Biochemist: The target is an acylphosphatase from Teratosphaeriaceae: MSKRITYKVEGDVQGVNYRSFAVQKANGLNITGWAKNESDGTVGGEAQGDASSIDKFVEHLRMGPSAAKVSKVDHSDIETKNSDNGFER

The starting nanobody, numbered sequentially along its chain, is: EVQLLESGGGLVQPGGSLRLSCAASGRISSFDLMAWFRQAPGKERELVSEISRDGSTNYADSVKGRFTISRDNSKNTLYLQMNSLKPEDTAVYYCNALKRRGGVDYVYWGQGTLVTVSS

The two are predicted to dock like this:
């Protein structure tokens, strides 16, 4: 059963290949959605996949790539969508 | 705001032992998870070991049987006992903690302590 979340990642997370990291992890977990740099210095997005894959994806978000220093991850369930075009950055 | 400070790193010969400490400025009993990560020069940061609120532990395969994670809630301190050290254990070791609050995950990192294993 699919689950969709919205998320926001705070910390030293821009300019560290965070979005490419998110794409790589999402593809490995068969997750669709997106990740974008926001003007407030955060990375935000949506992710949809099975519940266990979404839990693992959030674990990856808390870690980030090695150059990142994540301090906070907000995430909330939202309504699923019919389809995305994979996981976009 | 919680602060984490690592200590106990240093230079040690192969086969030696070190005990790392991570002092927290807040109550560590409030954390859902505490962990040790390490980053060797030119490598990605990797999980070494973690301990959950209920005391359950997990270890990277490369350190199982040699490293022991523990914590002392009364001292607000996380420990990593490292035995049978190898040159490949050379890295900066980071303390990490996770606190979950209603759909928000707060993540805390220490500054790191250097461990060098060299003959």
């Amino acid at each position: 059963m699919s689950k969709r979340i919205t998320y926001k990642v705070e910390g030293d997370v821009q300019g560290v290949n965070y979005r490419s990291f998110a794409v790589q992890k999402a593809n490995g977990l068969n997750i669709t959605g997106w990740a974008k740099n926001e003007s407030d210095g955060t990375v935000g997005g949506e992710a949809q996949g099975d519940a266990s894959s979404i839990d693992k994806f959030v674990e990856h978000l808390r870690m980030g790539p090695s150059a990142a220093k994540v301090s906070k991850v907000d995430h909330s369930d939202i309504e699923t969508k019919n389809s995305d075009n994979g996981f976009e950055r | 705001e919680v602060q984490l400070l690592e200590s106990g790193g240093g230079l040690v010969q192969p086969g030696g032992s070190l005990r790392l400490s991570c002092a927290a400025s807040g109550r560590i009993s409030s954390f859902d998870l505490m962990a040790w990560f390490r980053q060797a020069p030119g490598k990605e940061r990797e999980l070494v070991s973690e301990i959950s609120r209920d005391g359950s532990t997990n270890y990277a395969d490369s350190v199982k049987g040699r490293f022991t994670i523990s914590r002392d809630n009364s001292k607000n301190t996380l420990y990593l006992q490292m035995n049978s050290l190898k040159p490949e254990d050379t890295a900066v070791y980071y303390c990490n903690a996770l606190k979950r609050r209603g759909g928000v995950d707060y993540v805390y990192w220490g500054q790191g302590t250097l461990v060098t294993v060299s003959s």

Structural biologist: Every structure and outcome here is a model's prediction, plausible but untested by experiment.

Biochemist: What does isoleucine in place of Val104 do in the nanobody's CDR3?

Structural biologist: Predicted binding is essentially unchanged. Valine rests against target Lys72 and Asp74, while isoleucine keeps only the Lys72 contact. The extra carbon seems to add nothing, and the starting design remains the parent.

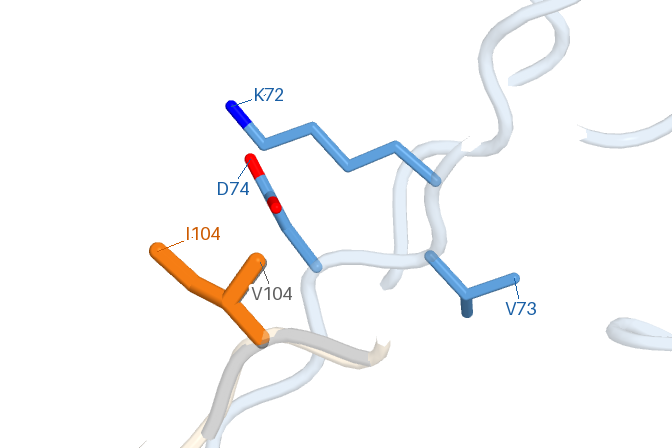
Isoleucine in place of Val104 near target Lys72 and Asp74, with the old side chain gray, the new one orange and target residues blue. Only one of the repeated predictions is pictured each time, with dashes for its possible hydrogen bonds; only those that persist from model to model count as bonds in the text.

Biochemist: And that swap together with glutamine in place of Arg100 and leucine in place of Gly103?

Structural biologist: This ranks far lower. Glutamine removes a positive charge near target Arg62. Leucine keeps glycine's backbone hydrogen bond to target His75 and reaches Ser76, while isoleucine again touches only Lys72. Since isoleucine alone is neutral, the other swaps or the combination are suspect, but the contacts reveal no clear cause.

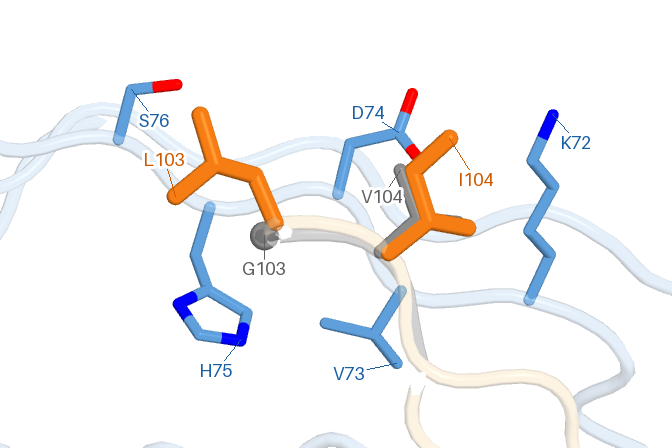
Leucine in place of Gly103 and isoleucine in place of Val104, beside target Lys72 through Ser76.

Biochemist: What about tyrosine in place of Asp32, in CDR1?

Structural biologist: The predicted effect is strongly negative. Aspartate makes no steady contact, and tyrosine only grazes target Arg62. Meanwhile, the binder's Gly103 and Asp105 lose their hydrogen bonds to target His75, and its Val107 loses contact with Arg62. The bulky ring may unsettle CDR3 indirectly.

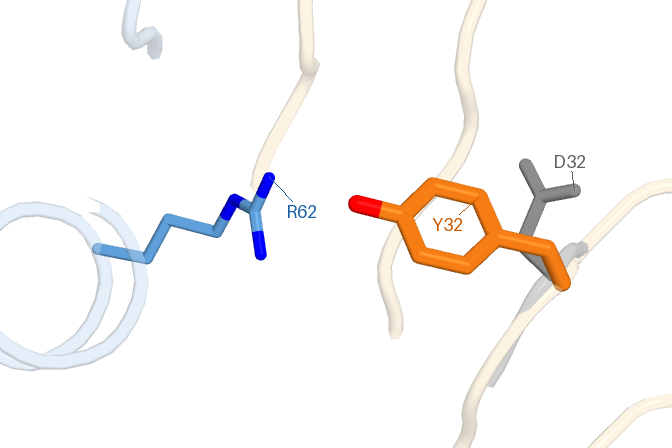
Tyrosine in place of Asp32, with target Arg62.

Biochemist: Take three CDR3 swaps: glutamate in place of Leu98, serine in place of Arg100 and threonine in place of Val107.

Structural biologist: The trial is far inferior by the score, and the model cannot place the binder reliably. In the parent, Leu98 and Val107 both lean on target Arg62, with Val107 also touching Val70 and Ser71. Making both polar could undermine that packing, though this trial isolates no swap.

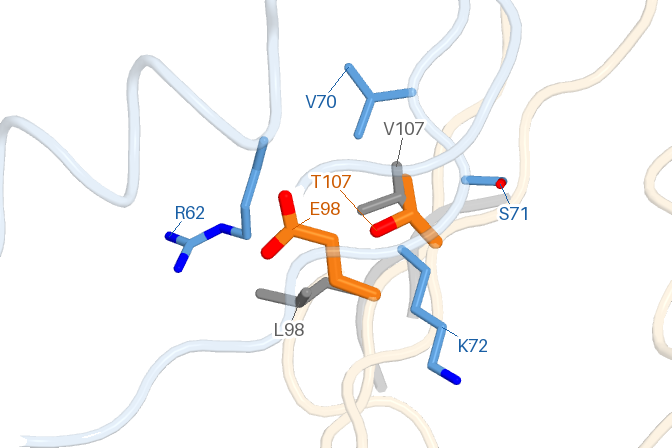
Threonine in place of Val107 and glutamate in place of Leu98, laid onto the parent's pose near target Arg62, Val70 and Ser71.

Biochemist: How does glutamate in place of Leu98 fare alone?

Structural biologist: Predicted binding is sharply reduced. Rather than pairing with target Arg62, glutamate appears in a different pose, touching target Gly15 and Asn17 and hydrogen-bonding to the backbone of Val16 and Asn17. The original interface may tolerate a charge here poorly, even with an arginine nearby.

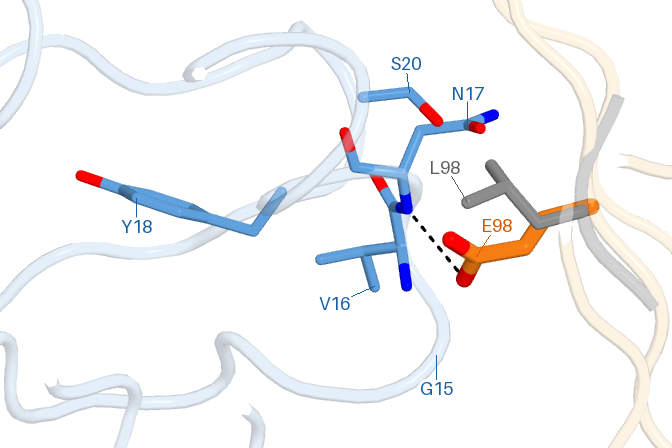
Glutamate in place of Leu98 near target Gly15, Val16 and Asn17, with the parent laid onto the new pose.

Biochemist: What comes of leucine in place of Phe31, glycine in place of Asp54 and threonine in place of Val104?

Structural biologist: The combination is predicted to be beneficial and becomes the parent. Positions 31 and 54, in CDR1 and CDR2, make no steady target contact before or after. Threonine, shaped like valine, keeps the contact with target Lys72, and its hydroxyl allows a hydrogen bond to Asp74. That could contribute, but the credit belongs to the set.

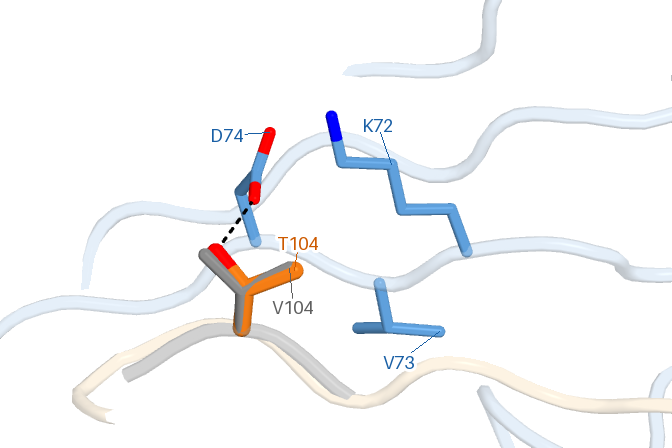
Threonine in place of Val104, with target Lys72, Val73 and Asp74.

Biochemist: And glutamine in place of Leu98?

Structural biologist: It ranks about level, so the parent stays. Glutamine only brushes target Arg62 and Met63, while the binder's Arg100 now lies against Arg62, perhaps making up for leucine's lost packing. Glutamine is nearly glutamate's shape, which suggests that charge is the difficulty in the earlier trial.

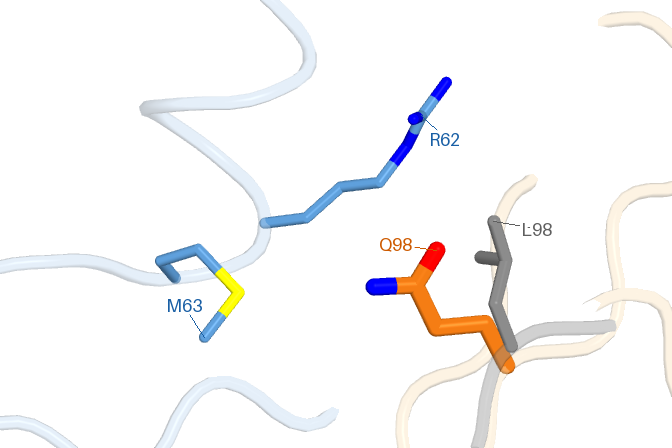
Glutamine in place of Leu98, with target Arg62 and Met63.

Biochemist: What does methionine in place of Arg100 do?

Structural biologist: Predicted binding is improved, and this becomes the parent. Arginine holds a positive charge close to target Arg62, whereas uncharged methionine makes only glancing contact. Relief of repulsion is the likely reason. The earlier glutamine and serine also remove that charge, but their companion swaps may mask any benefit.

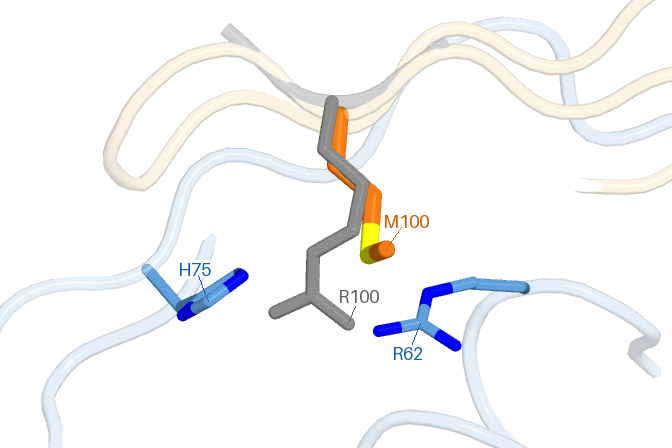
Methionine in place of Arg100, with target Arg62 and His75.

Biochemist: Consider valine in place of Leu98, serine in place of Arg101 and valine in place of Thr104.

Structural biologist: Together they are predicted to be neutral and are not kept. Val98 still meets target Arg62, and position 101 has no steady contact either way. Val104 touches target Lys72 but cannot hydrogen-bond to Asp74, and the binder's Arg45 loses a bond to the target's Ser66 backbone. The threonine's bond therefore looks dispensable, at least in this combination.

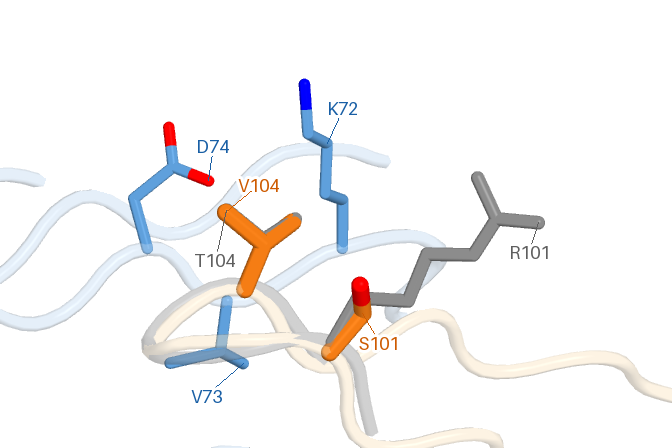
Valine in place of Thr104 and serine in place of Arg101, with target Lys72, Val73 and Asp74.

Biochemist: What about lysine in place of Asn58, in CDR2?

Structural biologist: The predicted effect is negligible. Neither side chain engages the target steadily, so the added charge apparently has no partner. The parent stands.

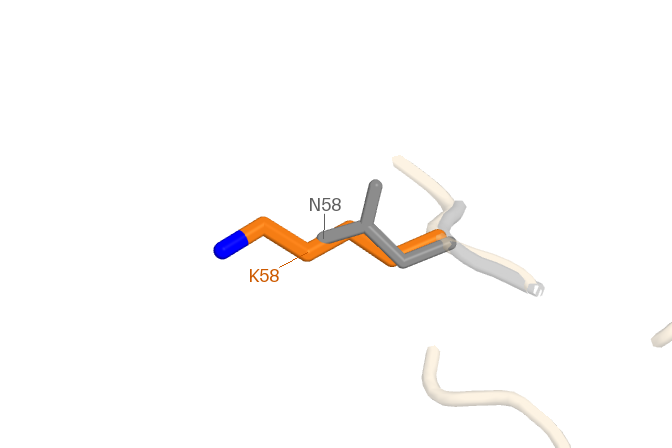
Lysine in place of Asn58, with no target residue close enough to draw.

Biochemist: And arginine in place of Ser30, in CDR1?

Structural biologist: It ranks alongside the parent and is not carried forward. Even with its longer reach, arginine makes no more steady contact than serine does.

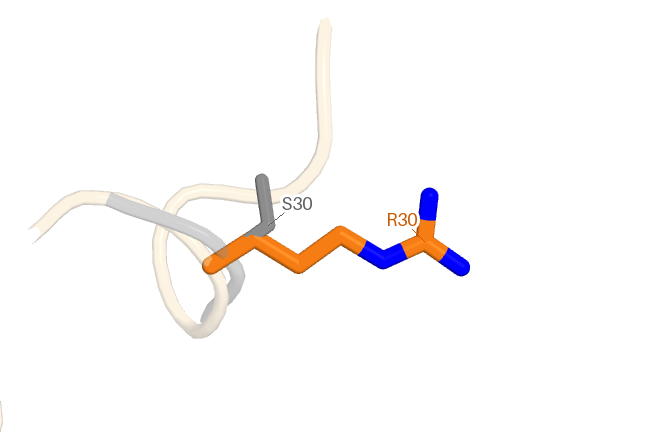
Arginine in place of Ser30, with no target residue within drawing range.

Biochemist: In CDR3, how does glutamate in place of Gly103 do?

Structural biologist: It is inferior by the score. The backbone bond to target His75 survives, and glutamate both touches and hydrogen-bonds to Ser76, so the contacts don't explain the decline. The loop may favor glycine's backbone freedom, which would also fit the earlier trial containing leucine here.

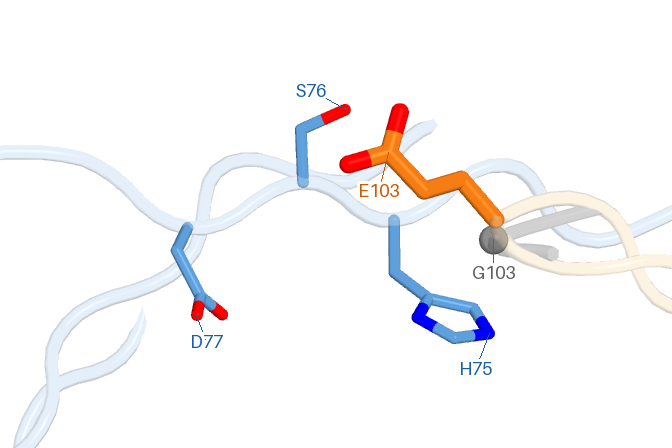
Glutamate in place of Gly103, with target His75, Ser76 and Asp77.

Biochemist: What happens with glycine in place of Leu98, tyrosine in place of Asp105 and tyrosine in place of Val107?

Structural biologist: The predicted effect is severely negative, and no dependable binding position emerges. All three original residues contact target Arg62, Asp105 through a salt bridge. Removing one side chain and adding two large rings probably disrupts that cluster, though the blame cannot be divided.

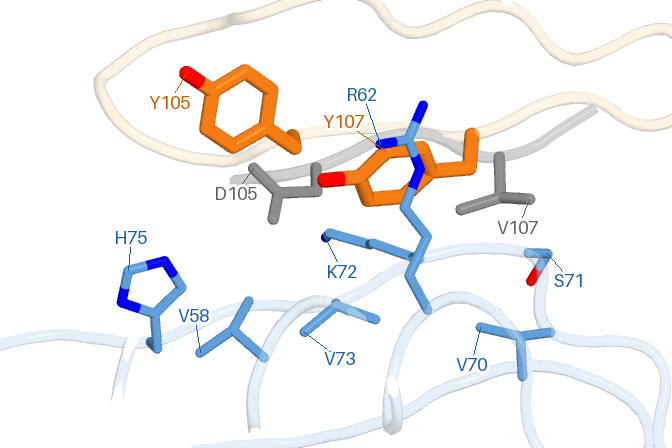
Tyrosines in place of Asp105 and Val107, near target Arg62, Ser71, Val73 and His75.

Biochemist: And tyrosine in place of Asp105 by itself?

Structural biologist: It ranks much lower. Tyrosine lies against target Val58 and Arg62 and keeps the backbone bond to Val73, but the salt bridge to Arg62 and hydrogen bond to His75 disappear. The binder's Val107 also loses Arg62, while its Thr104 gains packing against target Asp74. The new contacts seem a poor exchange.

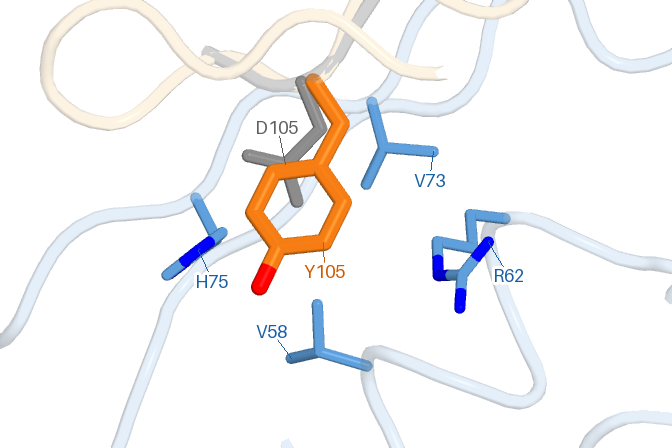
Tyrosine in place of Asp105, with target Val58, Arg62, Val73 and His75.

Biochemist: What about asparagine in place of Asp105?

Structural biologist: That is predicted to be strongly deleterious. Asparagine hydrogen-bonds to target Arg62 and the Val73 backbone, and the binder's Thr104 again settles against target Asp74. Yet the salt bridge and His75 bond are gone. Because asparagine is nearly aspartate's size, the negative charge appears to be what matters.

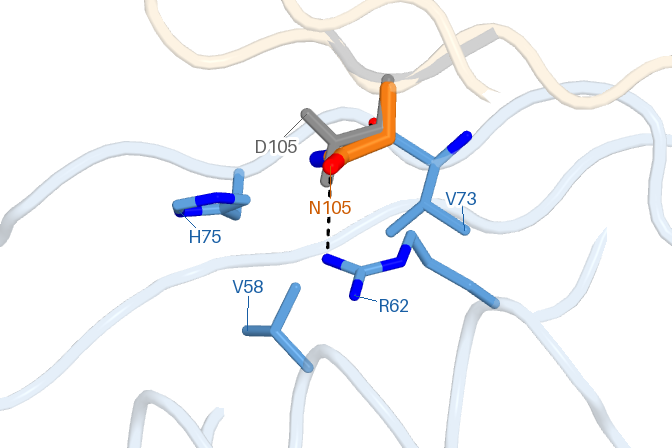
Asparagine in place of Asp105, with target Val58, Arg62, Val73 and His75.

Biochemist: And that asparagine with methionine in place of Leu98 and tyrosine in place of Gly103?

Structural biologist: Predicted binding is greatly reduced, with the placement too uncertain to read contacts. The parent uses these positions to hold target Arg62, Val73 and His75. Asparagine is already costly alone, so the roles of the other swaps remain unclear.

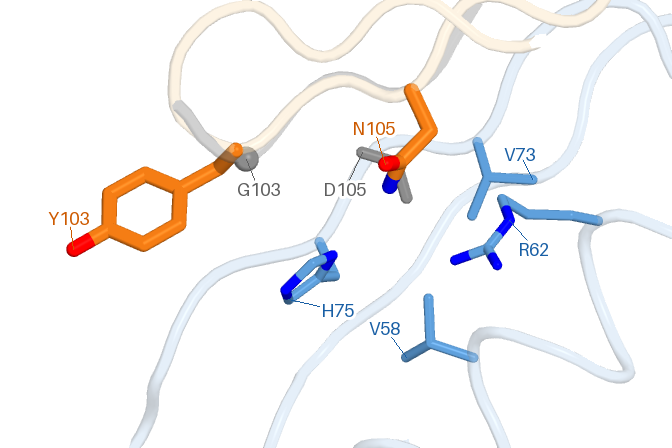
Asparagine in place of Asp105 and tyrosine in place of Gly103, near target Arg62, Val73 and His75.

Biochemist: Which design comes out best overall?

Structural biologist: The one carrying Leu31, Gly54, Met100 and Thr104. It ranks higher than the start, and its interface is confidently predicted.

Its sequence is: EVQLLESGGGLVQPGGSLRLSCAASGRISSLDLMAWFRQAPGKERELVSEISRGGSTNYADSVKGRFTISRDNSKNTLYLQMNSLKPEDTAVYYCNALKMRGGTDYVYWGQGTLVTVSS

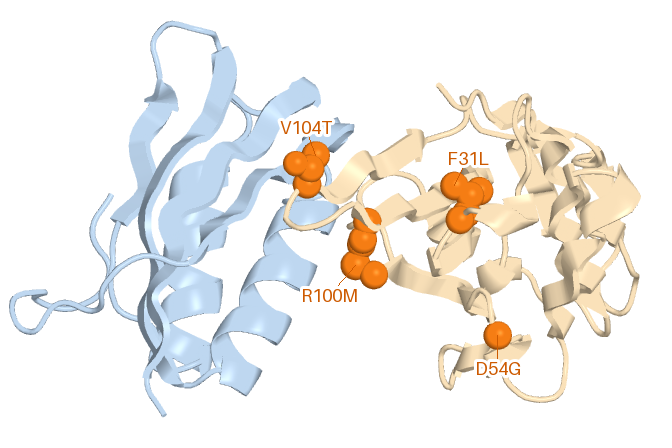
The final complex, with the target pale blue, the binder pale orange and the changed side chains as orange spheres.

Biochemist: So what does this target want from a binder?

Structural biologist: The predictions favor a CDR3 that runs along the target's strand, with backbone bonds from Gly103, Asp105 and Val107 to target His75, Val73 and Ser71 respectively. The binder's Thr104 and Tyr106 rest on target Lys72. In the framework, Phe37 meets target Met63, Glu44 and Arg45 bond to the loop around target Ser66, and Trp109 bonds to the target's Val70 backbone. Those framework residues and Tyr106 are never varied here.

The clearest side-chain preferences surround target Arg62: aspartate at binder position 105 for the salt bridge, uncharged methionine at 100, and an uncharged residue such as leucine at 98. Valine at 107 is worth keeping, though it is never swapped alone. Position 103 favors glycine, while 104 accepts threonine, valine or isoleucine. The predictions argue against losing the charge at 105, putting glutamate at 98 or 103, or placing tyrosine at 32, and extra contacts alone are no assurance of a better design.